A histidine sits on the β-sheet face of the chaperone NapD from an unclassified Thalassotalea, offering a ring to pack against and a backbone to hydrogen-bond with. Our binder, a 126-residue nanobody, starts out covering this face with its CDR2 and CDR3 loops. Every structure and outcome here is computed, and none is confirmed by experiment.

Target: MSETQEYHIASFISQIDVSQKDAAMQSIADTPGAEIHASNEQGKVVFTLEADNQGVIGQRADQLKLAPGMLTLAPVYHQYIEE

Starting nanobody: QVQLQESGGGLVMTGGSLRLSCAVSGRIDSNWNFAWFRQAPGKEREFVSGMILLADLTYSADSVKDRFTISRDKTKNTVYLQMNSLKPEDTAVYYCAARNSPIPIGLTSASSYDYWGQGTQVTVSS

Modelled complex:
Amino acid sequence: MSETQEYHIASFISQIDVSQKDAAMQSIADTPGAEIHASNEQGKVVFTLEADNQGVIGQRADQLKLAPGMLTLAPVYHQYIEE
Amino acid sequence: QVQLQESGGGLVMTGGSLRLSCAVSGRIDSNWNFAWFRQAPGKEREFVSGMILLADLTYSADSVKDRFTISRDKTKNTVYLQMNSLKPEDTAVYYCAARNSPIPIGLTSASSYDYWGQGTQVTVSS
Repeated sequence: MSETQEYHIASFISQIDVSQKDAAMQSIADTPGAEIHASNEQGKVVFTLEADNQGVIGQRADQLKLAPGMLTLAPVYHQYIEE
Repeated sequence: QVQLQESGGGLVMTGGSLRLSCAVSGRIDSNWNFAWFRQAPGKEREFVSGMILLADLTYSADSVKDRFTISRDKTKNTVYLQMNSLKPEDTAVYYCAARNSPIPIGLTSASSYDYWGQGTQVTVSS
């Protein structure tokens, strides 16, 4: 990867179906560039997606919206870093 | 800018309970995160429990998640730590910490928090 490429990070808040918690959490964890930062027993999850461009973040977020057990997914912050 | 002041520490027997308070002065919006950390003598400051206001989410270290609960009273602008089933290894100075950031990275790292109280001593005797 070029050192001059943009680096994007976005944070998300999701509500998952607690009865499908393992599947939903695994779907986030399996998404490239994803990192789960906090979650609770009621199914609220806070995570980030990192990628080289905003389009990839959007594509992966759109895929996660359709994952089993994903009830809602909302972006709450987006930042990029140029090198 | 915020200021934090802890209270409610003290001496308690093993199995007992304490409720710590962190009075918050200053303007708070949804981008603020609060946490409790603790430091035993000779050890590094360690994460205990945290709160992300934007997500309405609380979370705790595995070692305390079934015994400690962080909460907030908006009316009093106060953050609490309810500590139940206390053990001697919970003996430490407890610190309230805060940060203003929409990015949830470093939530369990003391270096990610910019505002700190003076600490309150909790001693759990056998």

Numbering is sequential along each chain, with no antibody scheme, and the target's histidine is H37. Each trial changes the reference, meaning the best binder so far.

## Trial 1: P102→G

P102, in the binder's CDR3, rests against target Y77. Per the model, binding moves downward after P102→G. No reliable pose emerges, but glycine may loosen a loop that proline holds in shape.

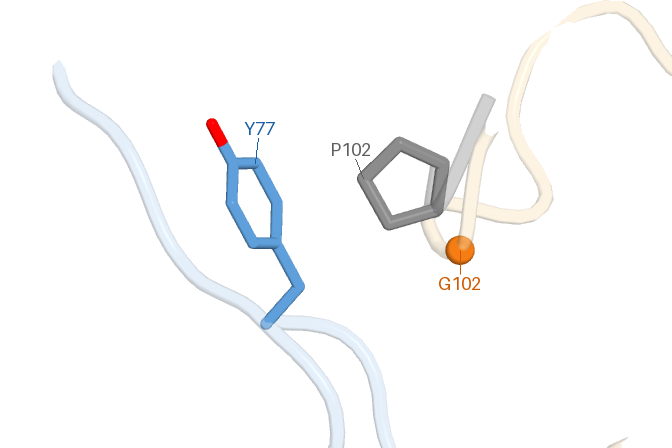
P102→G near target Y77, with the old side chain in gray, the new in orange and the target's residues in blue. In every panel, a dashed line is a polar contact in that particular model; the text follows the consensus of the predictions, so the two can differ.

## Trial 2: I52→R

I52, in CDR2, touches target V46. If you make I52→R, predicted binding goes down. The model cannot place this variant with confidence; a long, charged side chain probably suits the nonpolar valine poorly.

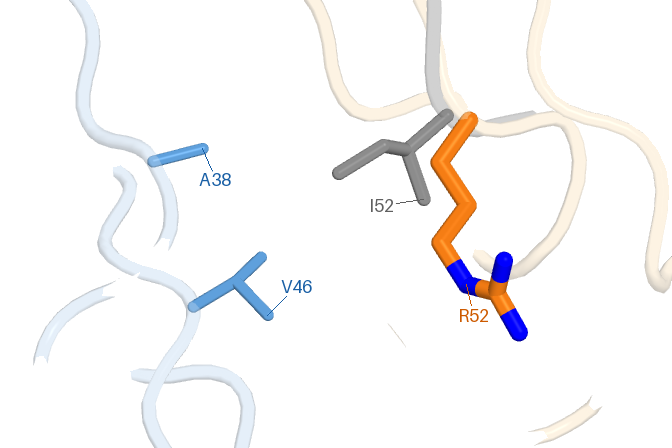
I52→R beside target A38 and V46.

## Trial 3: I105→V

I105, in CDR3, lies against target I9 and H37. Carrying I105→V, the binder is expected to attach about as firmly, so the reference stays. Valine keeps H37 but misses I9, and binder L57 loses target S39. Neither lost contact seems to matter much.

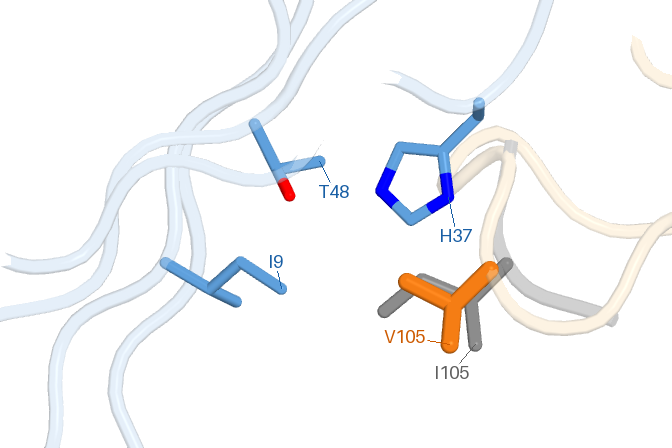
I105→V with target I9, H37 and T48.

## Trial 4: I103→Y

I103, also in CDR3, leans on target Y77. The model flags I103→Y as a possible affinity loss. The pose is too uncertain to show whether the ring or its hydroxyl is responsible.

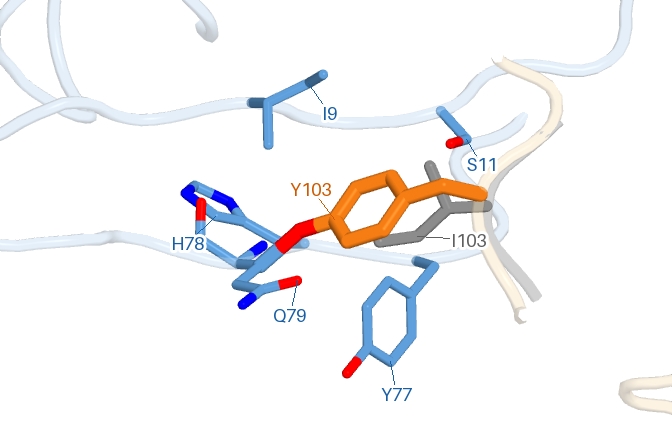
I103→Y among target I9, S11, Y77, H78 and Q79.

## Trial 5: L107→F

Further along CDR3, L107 meets target H37. The predicted affinity of the L107→F variant comes out behind the reference. There is no dependable structure, though a rigid ring may fit beside the histidine less easily than leucine does.

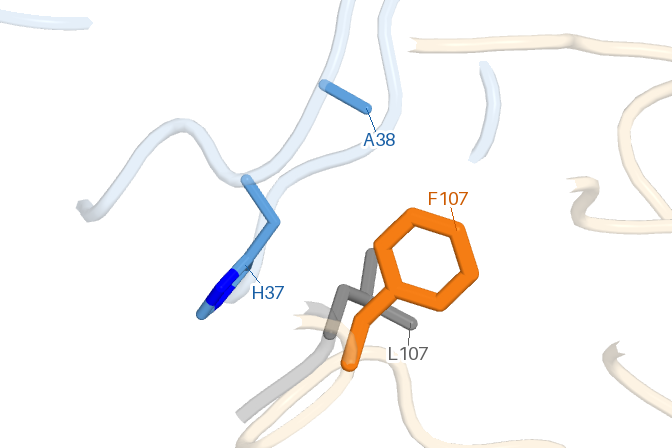
L107→F next to target H37 and A38.

## Trial 6: L54→A and I103→F

L54, in CDR2, touches target V76, while I103 touches target Y77. After L54→A and I103→F, modelled binding moves downward, and the binder's placement becomes uncertain. Alanine offers less nonpolar surface and phenylalanine adds bulk, but their effects cannot be separated here.

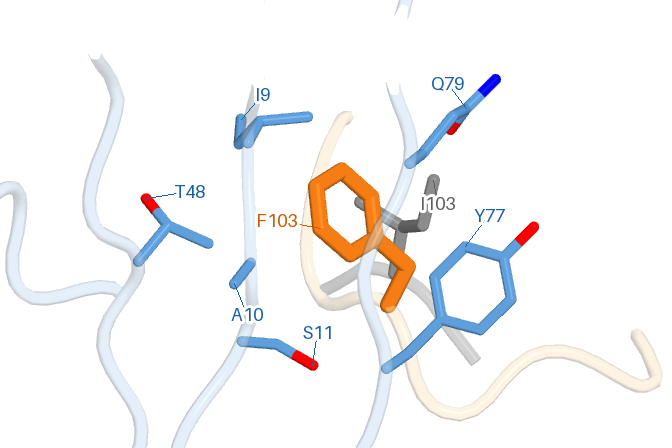
I103→F with nearby target residues, including I9, Y77 and Q79.

## Trial 7: I103→F and I105→R

I103 sits on target Y77, and I105 on target I9 and H37. If you make both I103→F and I105→R, predicted binding roughly stays put, leaving the starting design as the reference.

F103 touches I9 and Y77. R105 keeps H37 and forms salt bridges with target E35 and E50, so a positive charge can reach this acidic pair. The cost of burying charges, or of fitting F103, may offset any benefit.

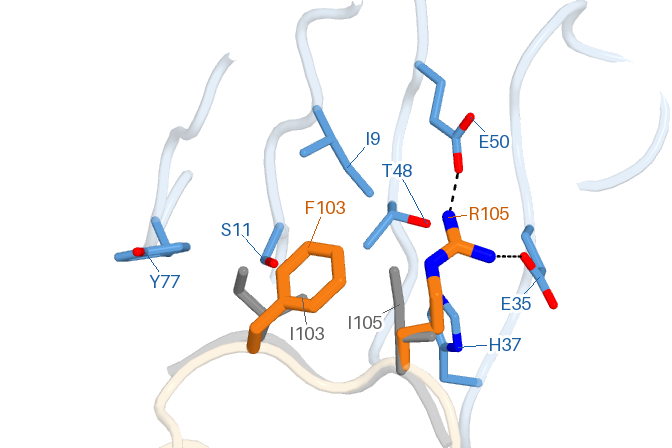
I103→F and I105→R with target residues including I9, E35, H37, E50 and Y77.

## Trial 8: P104→K

P104, in CDR3, nestles among target S11, H37, V46 and T48, with a backbone hydrogen bond to H37. Carrying P104→K, the binder is predicted to attach less firmly. It finds no convincing pose, perhaps because this largely uncharged spot offers little to a lysine.

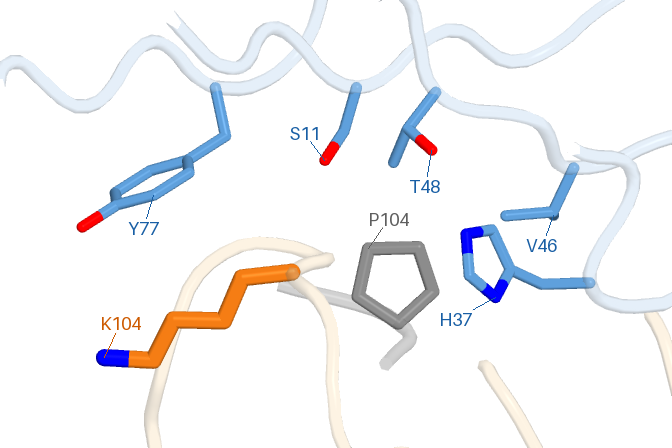
P104→K among target S11, H37, V46, T48 and Y77.

## Trial 9: Y59→N and P104→Q

Y59, in CDR2, covers target A38, and P104 has its seat by target H37 and V46. The prediction for Y59→N with P104→Q flags a possible affinity loss, without a trustworthy pose. Both changes trade a ring for a polar amide, and either could spoil the packing.

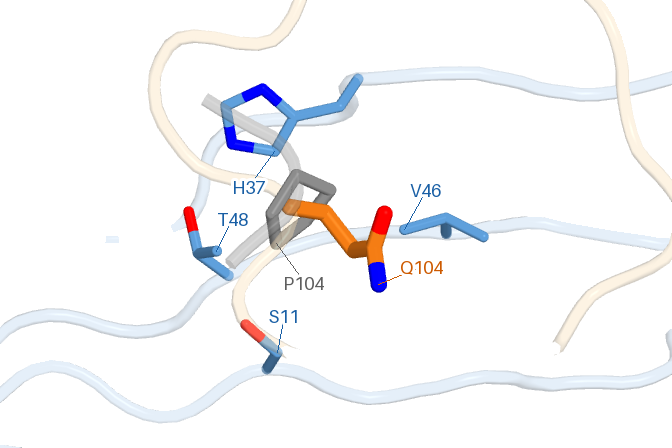
P104→Q with target S11, H37, V46 and T48.

## Trial 10: D56→E

D56, in CDR2, only grazes target K44. The computed affinity of the D56→E variant comes out about even with the reference, and the change is not kept. Glutamate also just brushes K44, suggesting that extra reach buys little here.

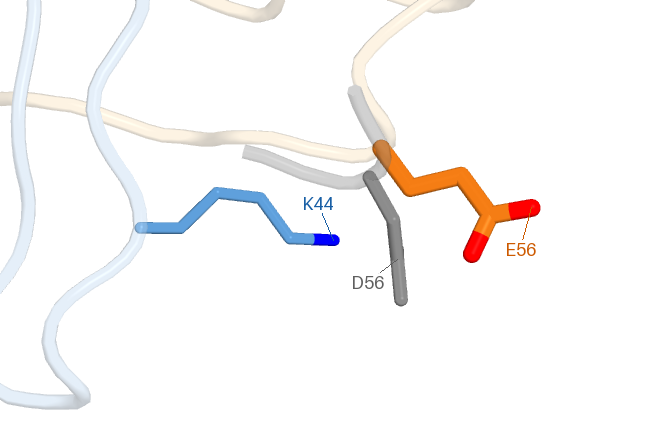
D56→E near target K44.

## Trial 11: L54→M and I105→K

L54 contacts target V76, and I105 contacts target I9 and H37. Per the model, binding moves upward after L54→M and I105→K, and this variant becomes the reference.

M54 stays on V76, while K105 keeps H37 and forms salt bridges with target E35 and E50. Charge pairing is a tempting explanation, but two changes arrive together, and arginine makes the same bridges in trial 7 without a net gain.

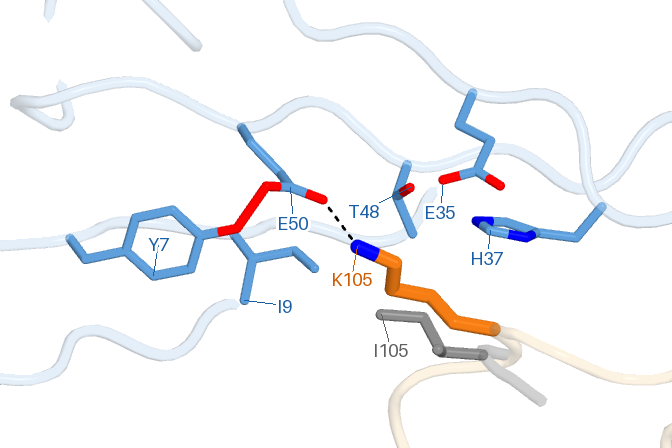
I105→K with target residues including E35, H37 and E50.

## Trial 12: P104→F

In the new reference, P104 touches target H37, V46 and T48. If you make P104→F, predicted binding goes up, and the change is carried forward.

Phenylalanine keeps H37, V46 and the backbone hydrogen bond, gives up T48, and reaches target S11, I13 and V76. Binder M54 also gains I13, and binder D66 no longer sits close to the like-charged target E41. The ring probably fills a hydrophobic patch that proline only partly covers, which would also fit the setbacks with lysine and glutamine.

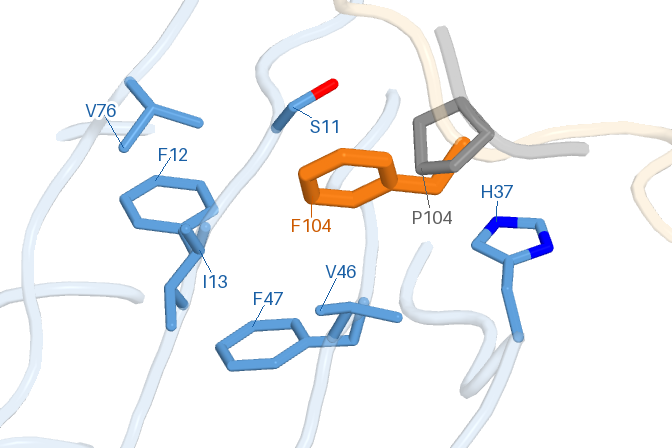
P104→F among target residues including S11, I13, H37, V46 and V76.

## Trial 13: S101→A

S101, in CDR3, has no consistent contact with the target. Carrying S101→A, the binder is expected to attach more firmly, so alanine joins the reference. It just skims target Y77. A methyl group may suit that ring better than a hydroxyl, though so light a touch is thin evidence.

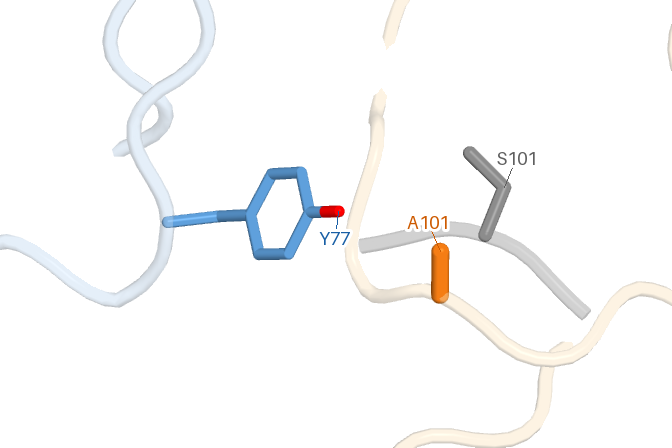
S101→A beside target Y77.

## Trial 14: W32→F

W32, in CDR1, makes no lasting contact with the target either. The model flags W32→F as a possible affinity gain, and it is kept. F32 also stays off the target, and binder P102 loses a backbone hydrogen bond to target S11. The contacts do not explain this result.

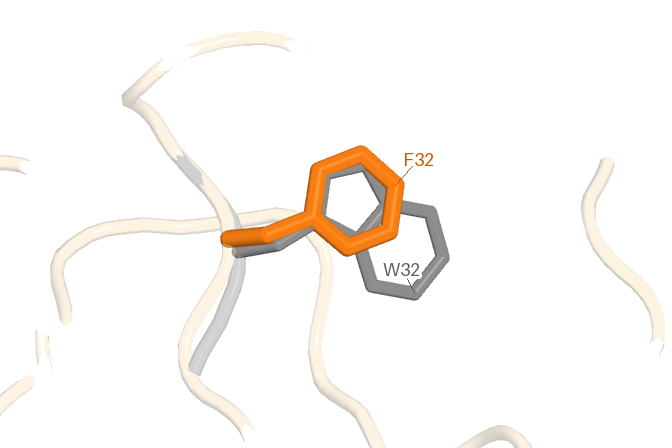
W32→F, with no target residue near enough to draw.

## Trial 15: P102→W

P102 now rests on target V76 and Y77. The predicted affinity of the P102→W variant comes out far behind the reference.

Tryptophan keeps Y77 and gains a backbone hydrogen bond to target S11, but loses V76. Binder A55, I103 and K105 also stop packing against target K44, Q79 and E50, respectively. Giving up proline seems to disturb the fit well beyond this position.

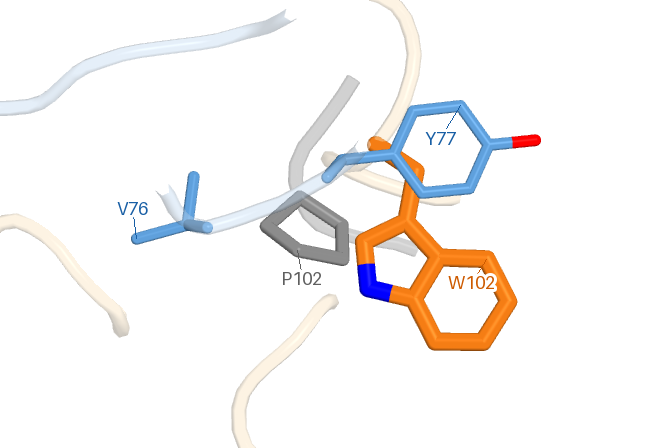
P102→W with target V76 and Y77.

## Trial 16: P102→D

The same proline, on target V76 and Y77, now becomes aspartate. Modelled binding moves sharply downward after P102→D.

The pose shifts, and D102 meets target H78 instead. Binder I103 loses target Y77 and Q79, and new contacts, such as binder D29 with target Y80, do not compensate. With glycine, tryptophan and aspartate all falling short, proline's compact, constrained ring is probably what matters.

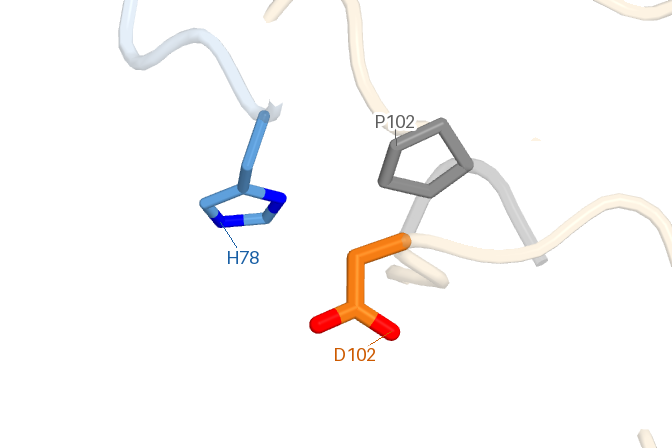
P102→D near target H78, with the old binder laid onto the new pose.

## Trial 17: M54→F and K105→R

M54 lies on target I13 and V76, while K105 pairs with target E35 and E50 and touches H37. If you make M54→F and K105→R, predicted binding goes down steeply, and no credible pose remains. Arginine is tolerated in trial 7, which hints at crowding by F54, but that is a different background and either change could be responsible.

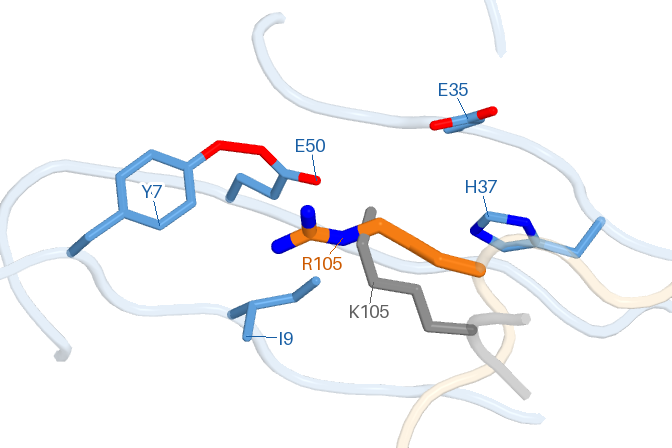
K105→R with target Y7, I9, E35, H37 and E50.

## Trial 18: I52→E and Y59→D

I52 and Y59 cover target V46 and A38, respectively. Carrying I52→E and Y59→D, the binder is predicted to attach far less firmly. Its position is unresolved, but pressing carboxylates against nonpolar residues is likely to be costly. Neither change can be singled out.

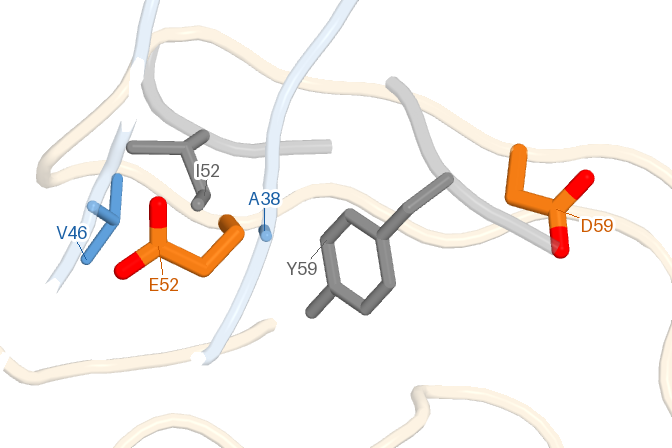
I52→E and Y59→D beside target A38 and V46.

## Trial 19: K105→I

K105 bridges target E35 and E50 while lying against H37. The model flags K105→I, a return to the starting residue, as a possible large affinity loss.

Isoleucine keeps H37 and regains target I9, but the salt bridges vanish, and binder A55 and I103 lose their packing with target K44 and Q79. Because M54 stays in place, this isolates the value of lysine, most likely its pairing with the two glutamates.

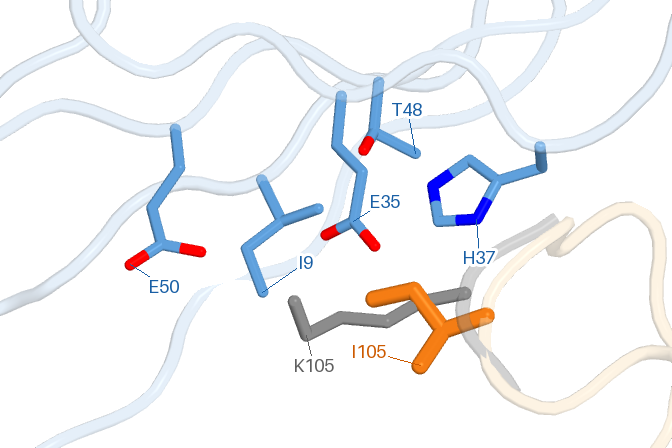
K105→I with target I9, E35, H37, T48 and E50.

## What this target wants

The best design is the reference from trial 14, carrying W32→F, L54→M, S101→A, P104→F and I105→K. It is predicted to bind far better than the start, with a confidently modelled interface.

Final nanobody: QVQLQESGGGLVMTGGSLRLSCAVSGRIDSNFNFAWFRQAPGKEREFVSGMILMADLTYSADSVKDRFTISRDKTKNTVYLQMNSLKPEDTAVYYCAARNAPIFKGLTSASSYDYWGQGTQVTVSS

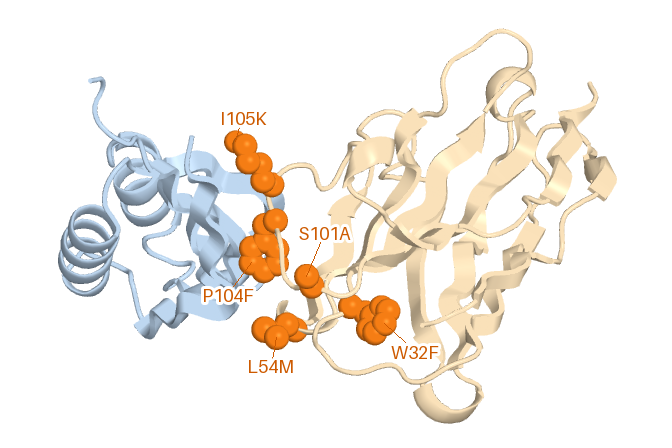
The whole final complex, with the target in pale blue, the binder in pale orange and the side chains that differ from the start as orange spheres.

The predictions favor a CDR3 built around target H37. Binder F104 spreads its ring over target I13, V46 and V76 while its backbone bonds to H37, and binder K105 supplies a positive charge for target E35 and E50. Around them, the model prefers a small alanine at 101, proline at 102 and isoleucine at 103, all against target Y77, with leucine at 107 against H37.

In CDR2, the favored design relies on nonpolar packing by I52, M54, A55, L57 and Y59, although methionine's own contribution is untested. Phenylalanine is preferred to tryptophan at binder position 32, for unclear reasons.

On the binder, the predictions argue against charge at 52, lysine and perhaps other polar residues at 104, tyrosine at 103, phenylalanine at 107, and especially giving up P102 or the charge of K105.